The target was a DUF3299 domain-containing protein from Chitinophagaceae.

Target sequence: MNKFILLVSCLGVLQSFVLQNEVLPVSWDTLQDVPFREAFVKEIGGYMLFPNFTPALKKLDGKIVRIEGYVVPFDKTGAKIALSANSYAACFFCGKAGPASVMTINLKVPNTKYRTDQYRSFKGKLRLNEKDVNEFYYILEGAEQVKQ

Starting nanobody, numbered sequentially along the chain: QVQLQESGGGLVQAGGSLRLSCAASGGTDDIFAMAWFRQAPGKAREFAAGIIWLDGFADYEDSVKGRFTISRDNAKNTMYLQMNSLKPEDTAVYYCAAARLVDLVNGGRPEGYDYWGKGTQVTVSS

Modelled complex:
């Protein structure tokens, strides 16, 4: 009786520990499912789209996630890259990329070897940004490339 | 505070070539991409070609693919547009533009670009 109860308790603790350390797969379909509001930003001199994060998205804030997409390097130090739901042959330069379709990848280890439109998978801690006009809606902190 | 200056425009016969230059100066460290836009008389300004500054990835509007080539020289902070097989329809004011990545994605400025040159006239005679 006591050994069986102790064994079940240990298995329950192990399952809770594994679930707490789980890397959650996240899709762009999930991230793009966000209502927007348009607001004038005086500092920019124009209108910007701000996210109204849903309860489902807020549950992902602070979680370790895995996501894949198309790489867009933009920082010459290699400390960060952008990750896009779409290949940039899809008119990124014409200013029509959607703000929920891109995230910042803050690399744990800087890397300058990434090239635009490489398809890669990353894990890291997801952070939601609802207010800062100088960041994307989604940021992956302490990020590492992982196998697809 | 970034300043953009175009040059190389002019008058050319159809089938001819021109090379435009755009020199960037000031605080350019945040620039993600540069592009050429053009505006024909009575028309809206339209994207022609763009380049990602860091790795040279380029893209083109369909009407100029195969005729125009965008390039950059990071050491000189200068972007170029080689325009070959010019048509009367290419007659326009050509603008250099530069943007931070976040502004291209989040909007807030016309076409998502933060900085604009004053333009250079290209006239293609039939």

Every structure and binding outcome described here came from computational prediction, not from measurement.

The first round modeled G to N at position 107 of the binder, which appeared to leave binding about the same. This CDR3 glycine only grazed target Y47 and M48, and asparagine did no more. The starting design remained the parent sequence, the best so far and the basis for the next replacement.

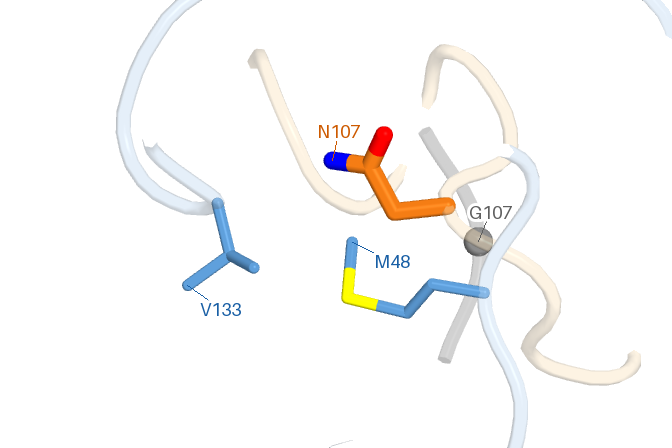
G to N at position 107 near target M48 and V133, with the old side chain in gray, the new one in orange and target residues in blue. Each close-up shows one of several predicted models, with close polar atoms joined by dashes; the description keeps to bonds found in a majority of the models.

Set against the parent sequence, the variant with G to R at position 107 was predicted to bind more tightly. Arginine lay against target I44 and M48, and binder R109 gained contacts with target F93 and C94, including a hydrogen bond to the F93 backbone. Arginine's long hydrocarbon stem probably reached a nonpolar surface that glycine and asparagine were too short to cover. This variant became the parent sequence.

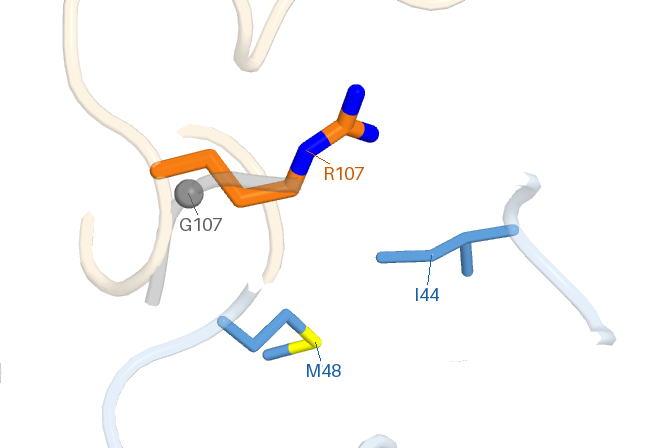
G to R at position 107, with target I44 and M48.

The mutant combining V to R at position 102, V to L at 105 and N to P at 106 was classed as lowering predicted affinity. Binder V102 had rested on the target's N134–F136 loop, which arginine only skimmed. Position 105 left target F92, V102 and F136 for G98, and position 106 lost target M48. The binder shifted, breaking the hydrogen bond from its R100 to target N134. No single replacement could be blamed, and none was kept.

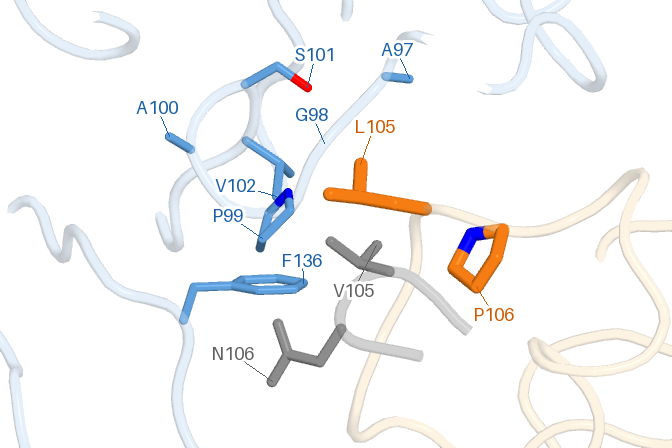
V to L at position 105 and N to P at 106, with target A97 through V102 and F136.

For predicted binding, I to L at position 52 was inconsequential. In this CDR2 position both isomers touched target Y88, F93 and T116, suggesting that the site accepted either branching pattern at this size. The parent sequence was unchanged.

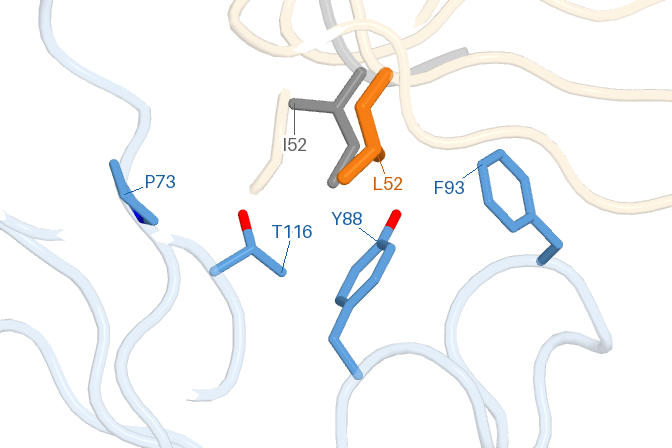
I to L at position 52, with target P73, Y88, F93 and T116.

For this binder, I to L at position 52 with V to P at 105 and R to S at 109 was predicted to hinder binding. Proline met target G98 instead of the nonpolar group of F92, V102 and F136, while serine lost arginine's hold on target F93 and C94. The binder moved, and its L52 also lost F93. Because that leucine had been harmless alone, the CDR3 replacements were the likelier cause. The set was dropped.

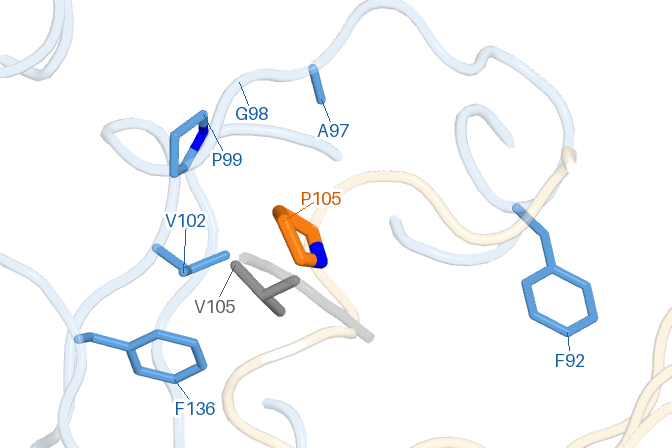
V to P at position 105, with target F92, G98, V102 and F136.

The variant with I to L at position 52, F to I at 57 and R to N at 109 behaved in the model as an improved binder. L52 kept target Y88 and F93 but gave up T116, which position 57 picked up on leaving target Y88 and A89. N109 preserved the hydrogen bond to the target F93 backbone and the contact with C94, so a short neutral amide could evidently serve there. These exchanges did not clearly explain the gain or single out its source. All three replacements joined R107 in the new parent sequence.

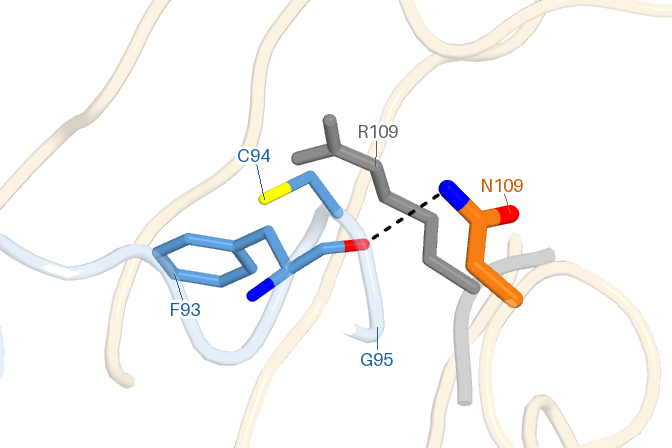
R to N at position 109, with target F93, C94 and G95.

The next round modeled D to N at position 59, which appeared to impair binding. Aspartate had lain against target F93, whereas asparagine met F92 in a shifted complex. Binder A33 and L52 also lost F93, and R100 lost its hydrogen bond to target N134. As the two side chains are nearly equal in size, charge or hydrogen-bonding pattern presumably mattered, although no charged partner on the target was evident. D59 was retained.

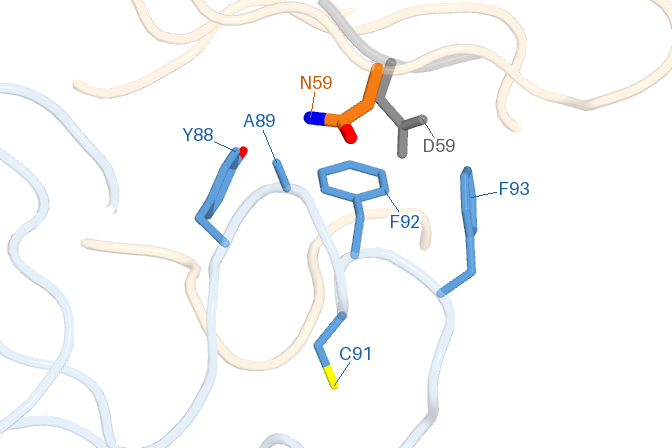
D to N at position 59, with target Y88, F92 and F93.

Compared with the parent sequence, the variant with D to P at position 103 was predicted to bind far more weakly. Aspartate had merely brushed target V133. Proline reached target M48, but the binder moved, taking its A33 and L52 off target F93 and its V105 off target V102. Proline restricts the backbone, so it may have reshaped CDR3 from a position with little direct contact. It was not kept.

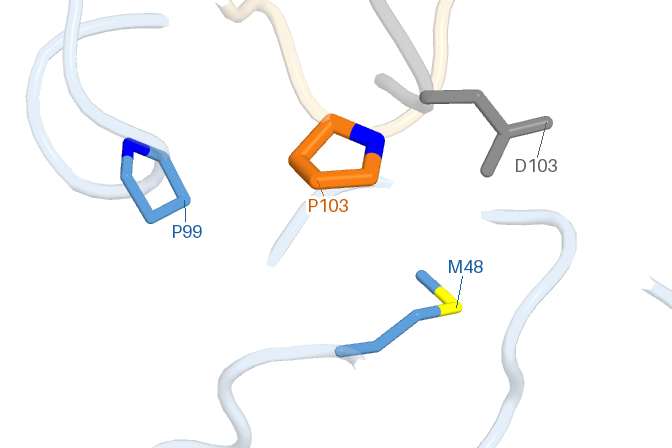
D to P at position 103, with target M48 and P99 and the parent superposed on the variant's pose.

The mutant carrying D to P at position 29, D to G at 103 and L to Y at 104 was classed as greatly reducing predicted affinity. The salt bridge from binder D29 in CDR1 to target K76 disappeared, and none of the new residues made lasting contact. In the displaced complex, binder A33 and L52 lost target F93, and V105 lost target F92. Both the missing charge pair and altered loop flexibility could have contributed. The parent sequence stood.

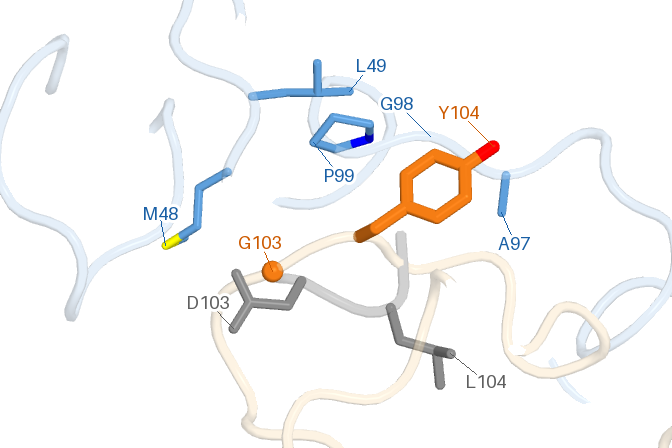
L to Y at position 104 and D to G at 103, with target M48, L49 and A97 through P99 and the parent superposed on the variant's pose.

For predicted binding, I to W at position 51 was very harmful. Isoleucine had made only marginal contact with target F93, yet with tryptophan the binder could not be placed reliably on the target. This position usually faces into a nanobody's fold, so the large ring may have disturbed the support for CDR2. I51 stayed.

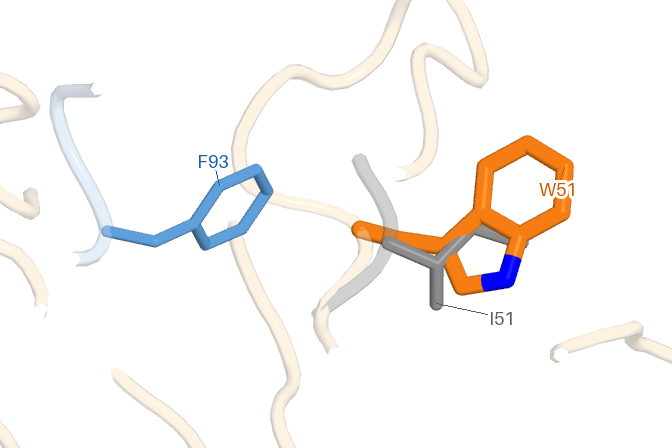
I to W at position 51, with target F93 and the variant superposed on the parent's pose.

For this binder, V to N at position 102 with N to Q at 106 and G to N at 108 was predicted to hinder binding severely. In the parent, V102 covered target N134, E135 and F136, N106 hydrogen-bonded to the E135 backbone, and G108 sat lightly by target G95. The variant gave no dependable arrangement to inspect and was discarded. Added polarity at 102, a longer amide at 106 and lost flexibility at 108 were all possible causes.

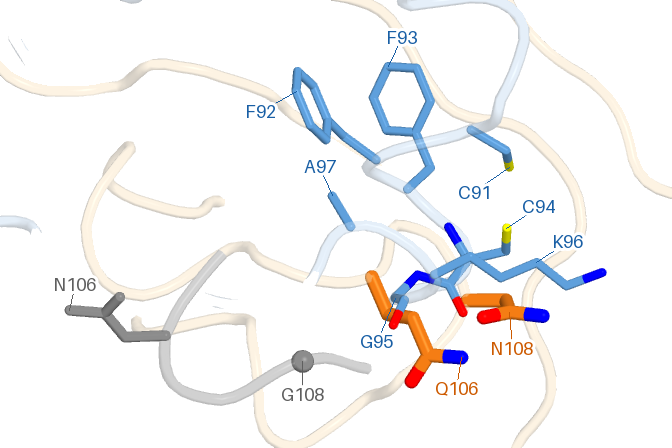
N to Q at position 106 and G to N at 108, with target C91 through A97 and the variant superposed on the parent's pose.

The variant with I to L at position 51, D to T at 59 and R to P at 107 behaved in the model as a badly compromised binder. Position 59 left target F93 and position 107 left target I44 and M48, both ending up against F92 as the binder shifted. L51 stayed at the margin. The outcome agreed with the earlier single replacements favoring D59 and R107, and the variant was set aside.

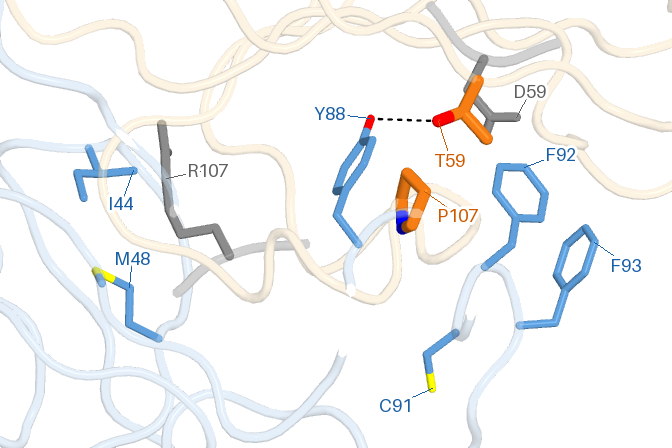
D to T at position 59 and R to P at 107, with target I44, M48, F92 and F93.

Modeled next were L to F at position 52, N to I at 109 and Y to S at 113, which together appeared to impair binding greatly. F52 kept target Y88 but exchanged F93 for F92. I109 touched target F93 but lost the hydrogen bond to its backbone and the contact with C94, as might follow from removing a polar side chain. S113 lacked even tyrosine's faint contact with F93. None was carried forward.

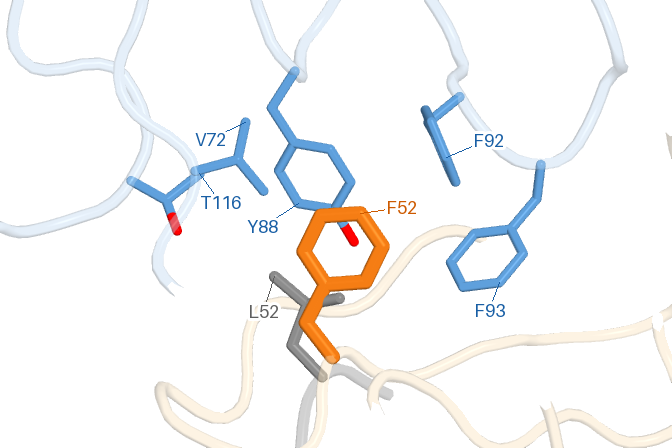
L to F at position 52, with target Y88, F92 and F93.

Against the parent sequence, the variant with D to Q at position 29, L to W at 52 and L to H at 104 was predicted to bind far more weakly. No trustworthy complex emerged. Glutamine could not replace the salt bridge to target K76, and tryptophan may have been too large for leucine's place beside target Y88 and F93. Binder L104 had scarcely reached target F92, leaving its part unclear. The parent sequence was kept.

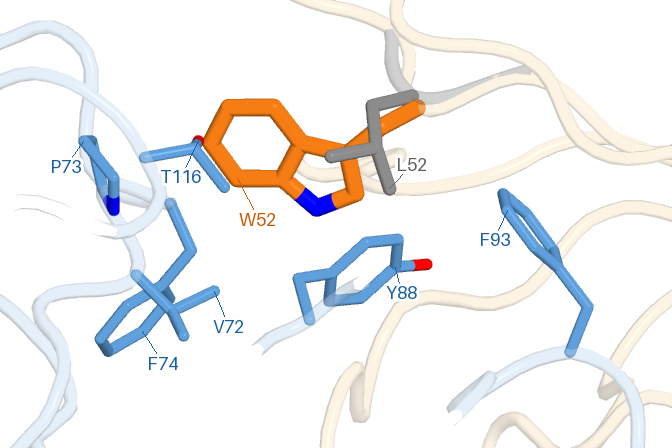
L to W at position 52, with target F74, Y88, F93 and T116 and the variant superposed on the parent's pose.

The mutant with F to L at position 32, I to N at 57 and L to M at 104 was classed as sharply lowering predicted affinity. Position 32 left target V72 and F74 for F92, and position 57 traded target T116 for a hydrogen bond with Y88. M104 settled against target F92, V102 and F136, while binder V102 lost F136, V105 lost F92 and N106 lost its bond to target E135. The new contacts seemed to come at the expense of established ones, and the set was dropped.

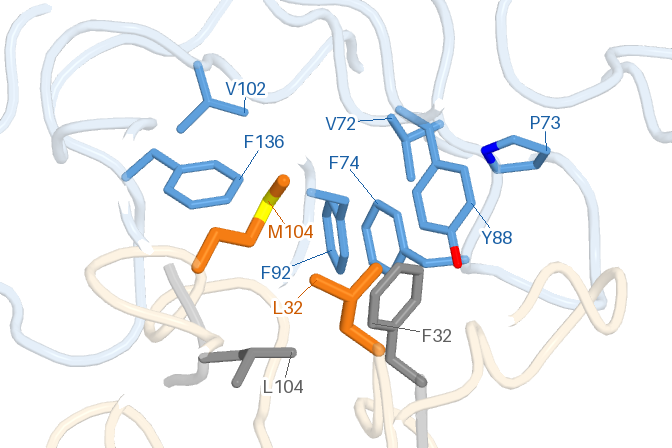
F to L at position 32 and L to M at 104, with target V72, F74, F92, V102 and F136.

For predicted binding, I to L at position 57 with L to R at 101 and V to L at 105 was very harmful. L57 retained target T116, but R101 gave up leucine's close fit against target F74 and F136, and L105 withdrew from valine's nonpolar site as the binder shifted. A charged group was probably ill suited to that aromatic surface, although leucine at 105 had also appeared in an earlier weakened combination. The parent sequence remained.

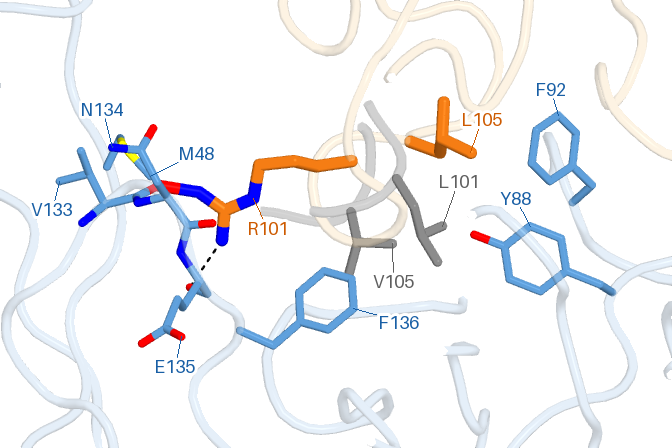
V to L at position 105 and L to R at 101, with target F92 and V133 through F136 and the parent superposed on the variant's pose.

For this binder, R to G at position 107 was predicted to hinder binding severely. Glycine formed a main-chain hydrogen bond with target F92, but the contacts with target I44 and M48 were gone. Binder V105, N106 and N109 also lost their holds on target F92, E135 and C94, respectively. This lone reversal suggested that arginine helped seat the surrounding stretch of CDR3, and R107 stayed.

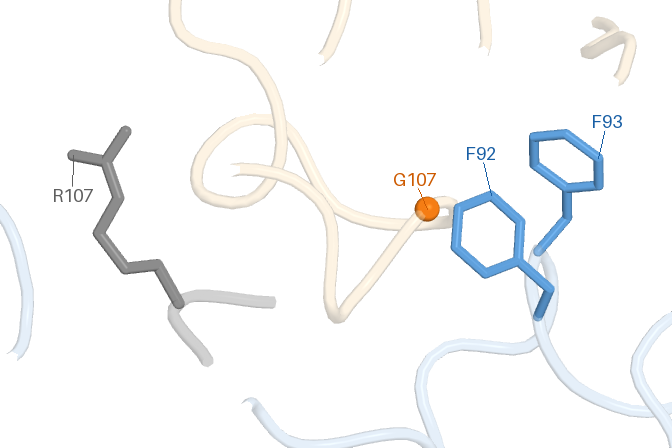
R to G at position 107, with target F92 and F93 and the parent superposed on the variant's pose.

The variant with D to N at position 29, I to R at 51 and L to F at 101 behaved in the model as a much poorer binder. F101 kept target F74 and F136 and added V72, A82, Y88 and V102. Meanwhile binder L52 lost target Y88 and V105 lost target F92 and V102, perhaps crowded out by the ring. N29 lacked the salt bridge to target K76, and R51 put a charge at a probably inward-facing position, so the cause could not be isolated. The variant was not adopted.

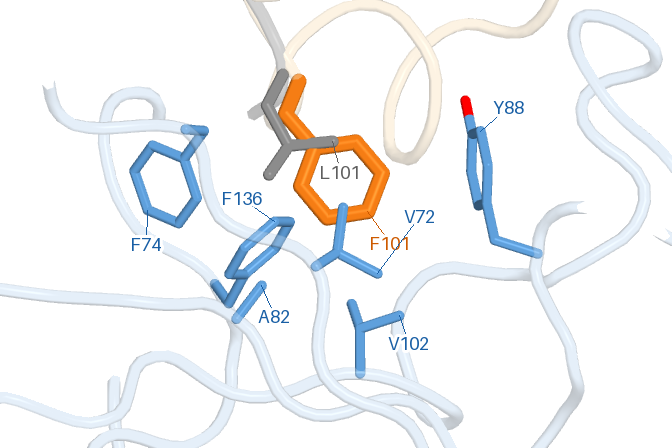
L to F at position 101, with target V72, F74, A82, Y88, V102 and F136.

The best design overall came from the sixth round and carried I to L at position 52, F to I at 57, G to R at 107 and R to N at 109. It was predicted to bind far better than the starting nanobody, with moderate confidence in the modeled interface.

Final sequence: QVQLQESGGGLVQAGGSLRLSCAASGGTDDIFAMAWFRQAPGKAREFAAGILWLDGIADYEDSVKGRFTISRDNAKNTMYLQMNSLKPEDTAVYYCAAARLVDLVNRGNPEGYDYWGKGTQVTVSS

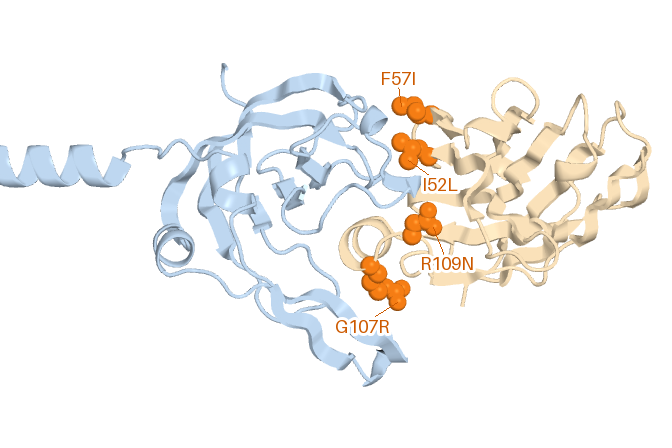
The whole final complex, with the target in pale blue, the binder in pale orange and side chains that differ from the start as orange spheres.

The predictions favored a binder that covered this target's exposed aromatic residues with mostly medium-sized nonpolar side chains. Binder L101, V102 and V105 together covered target F74, F92 and F136, with binder F32 and L54 also meeting F74. Binder A33, F47, L52 and D59 surrounded target F93, and weaker variants repeatedly lost contacts there while gaining them on F92. Single replacements gave the clearest preferences: a long arginine at 107 to reach target I44 and M48, leucine or isoleucine at 52, aspartate over asparagine at 59, and neither tryptophan at 51 nor proline at 103.

Around that core, the favored design used short polar side chains, pairing binder D29 with target K76 and hydrogen-bonding binder D55, N106 and N109 to the backbones of target T116, E135 and F93. Binder R100 added a hydrogen bond to target N134. On the less certain evidence of combined replacements, the predictions disfavored aromatic rings at 52 or 101, polar or charged residues at 101 or 102, leucine or proline at 105, and loss of the charge at 29 or the hydrogen bonds at 106 and 109.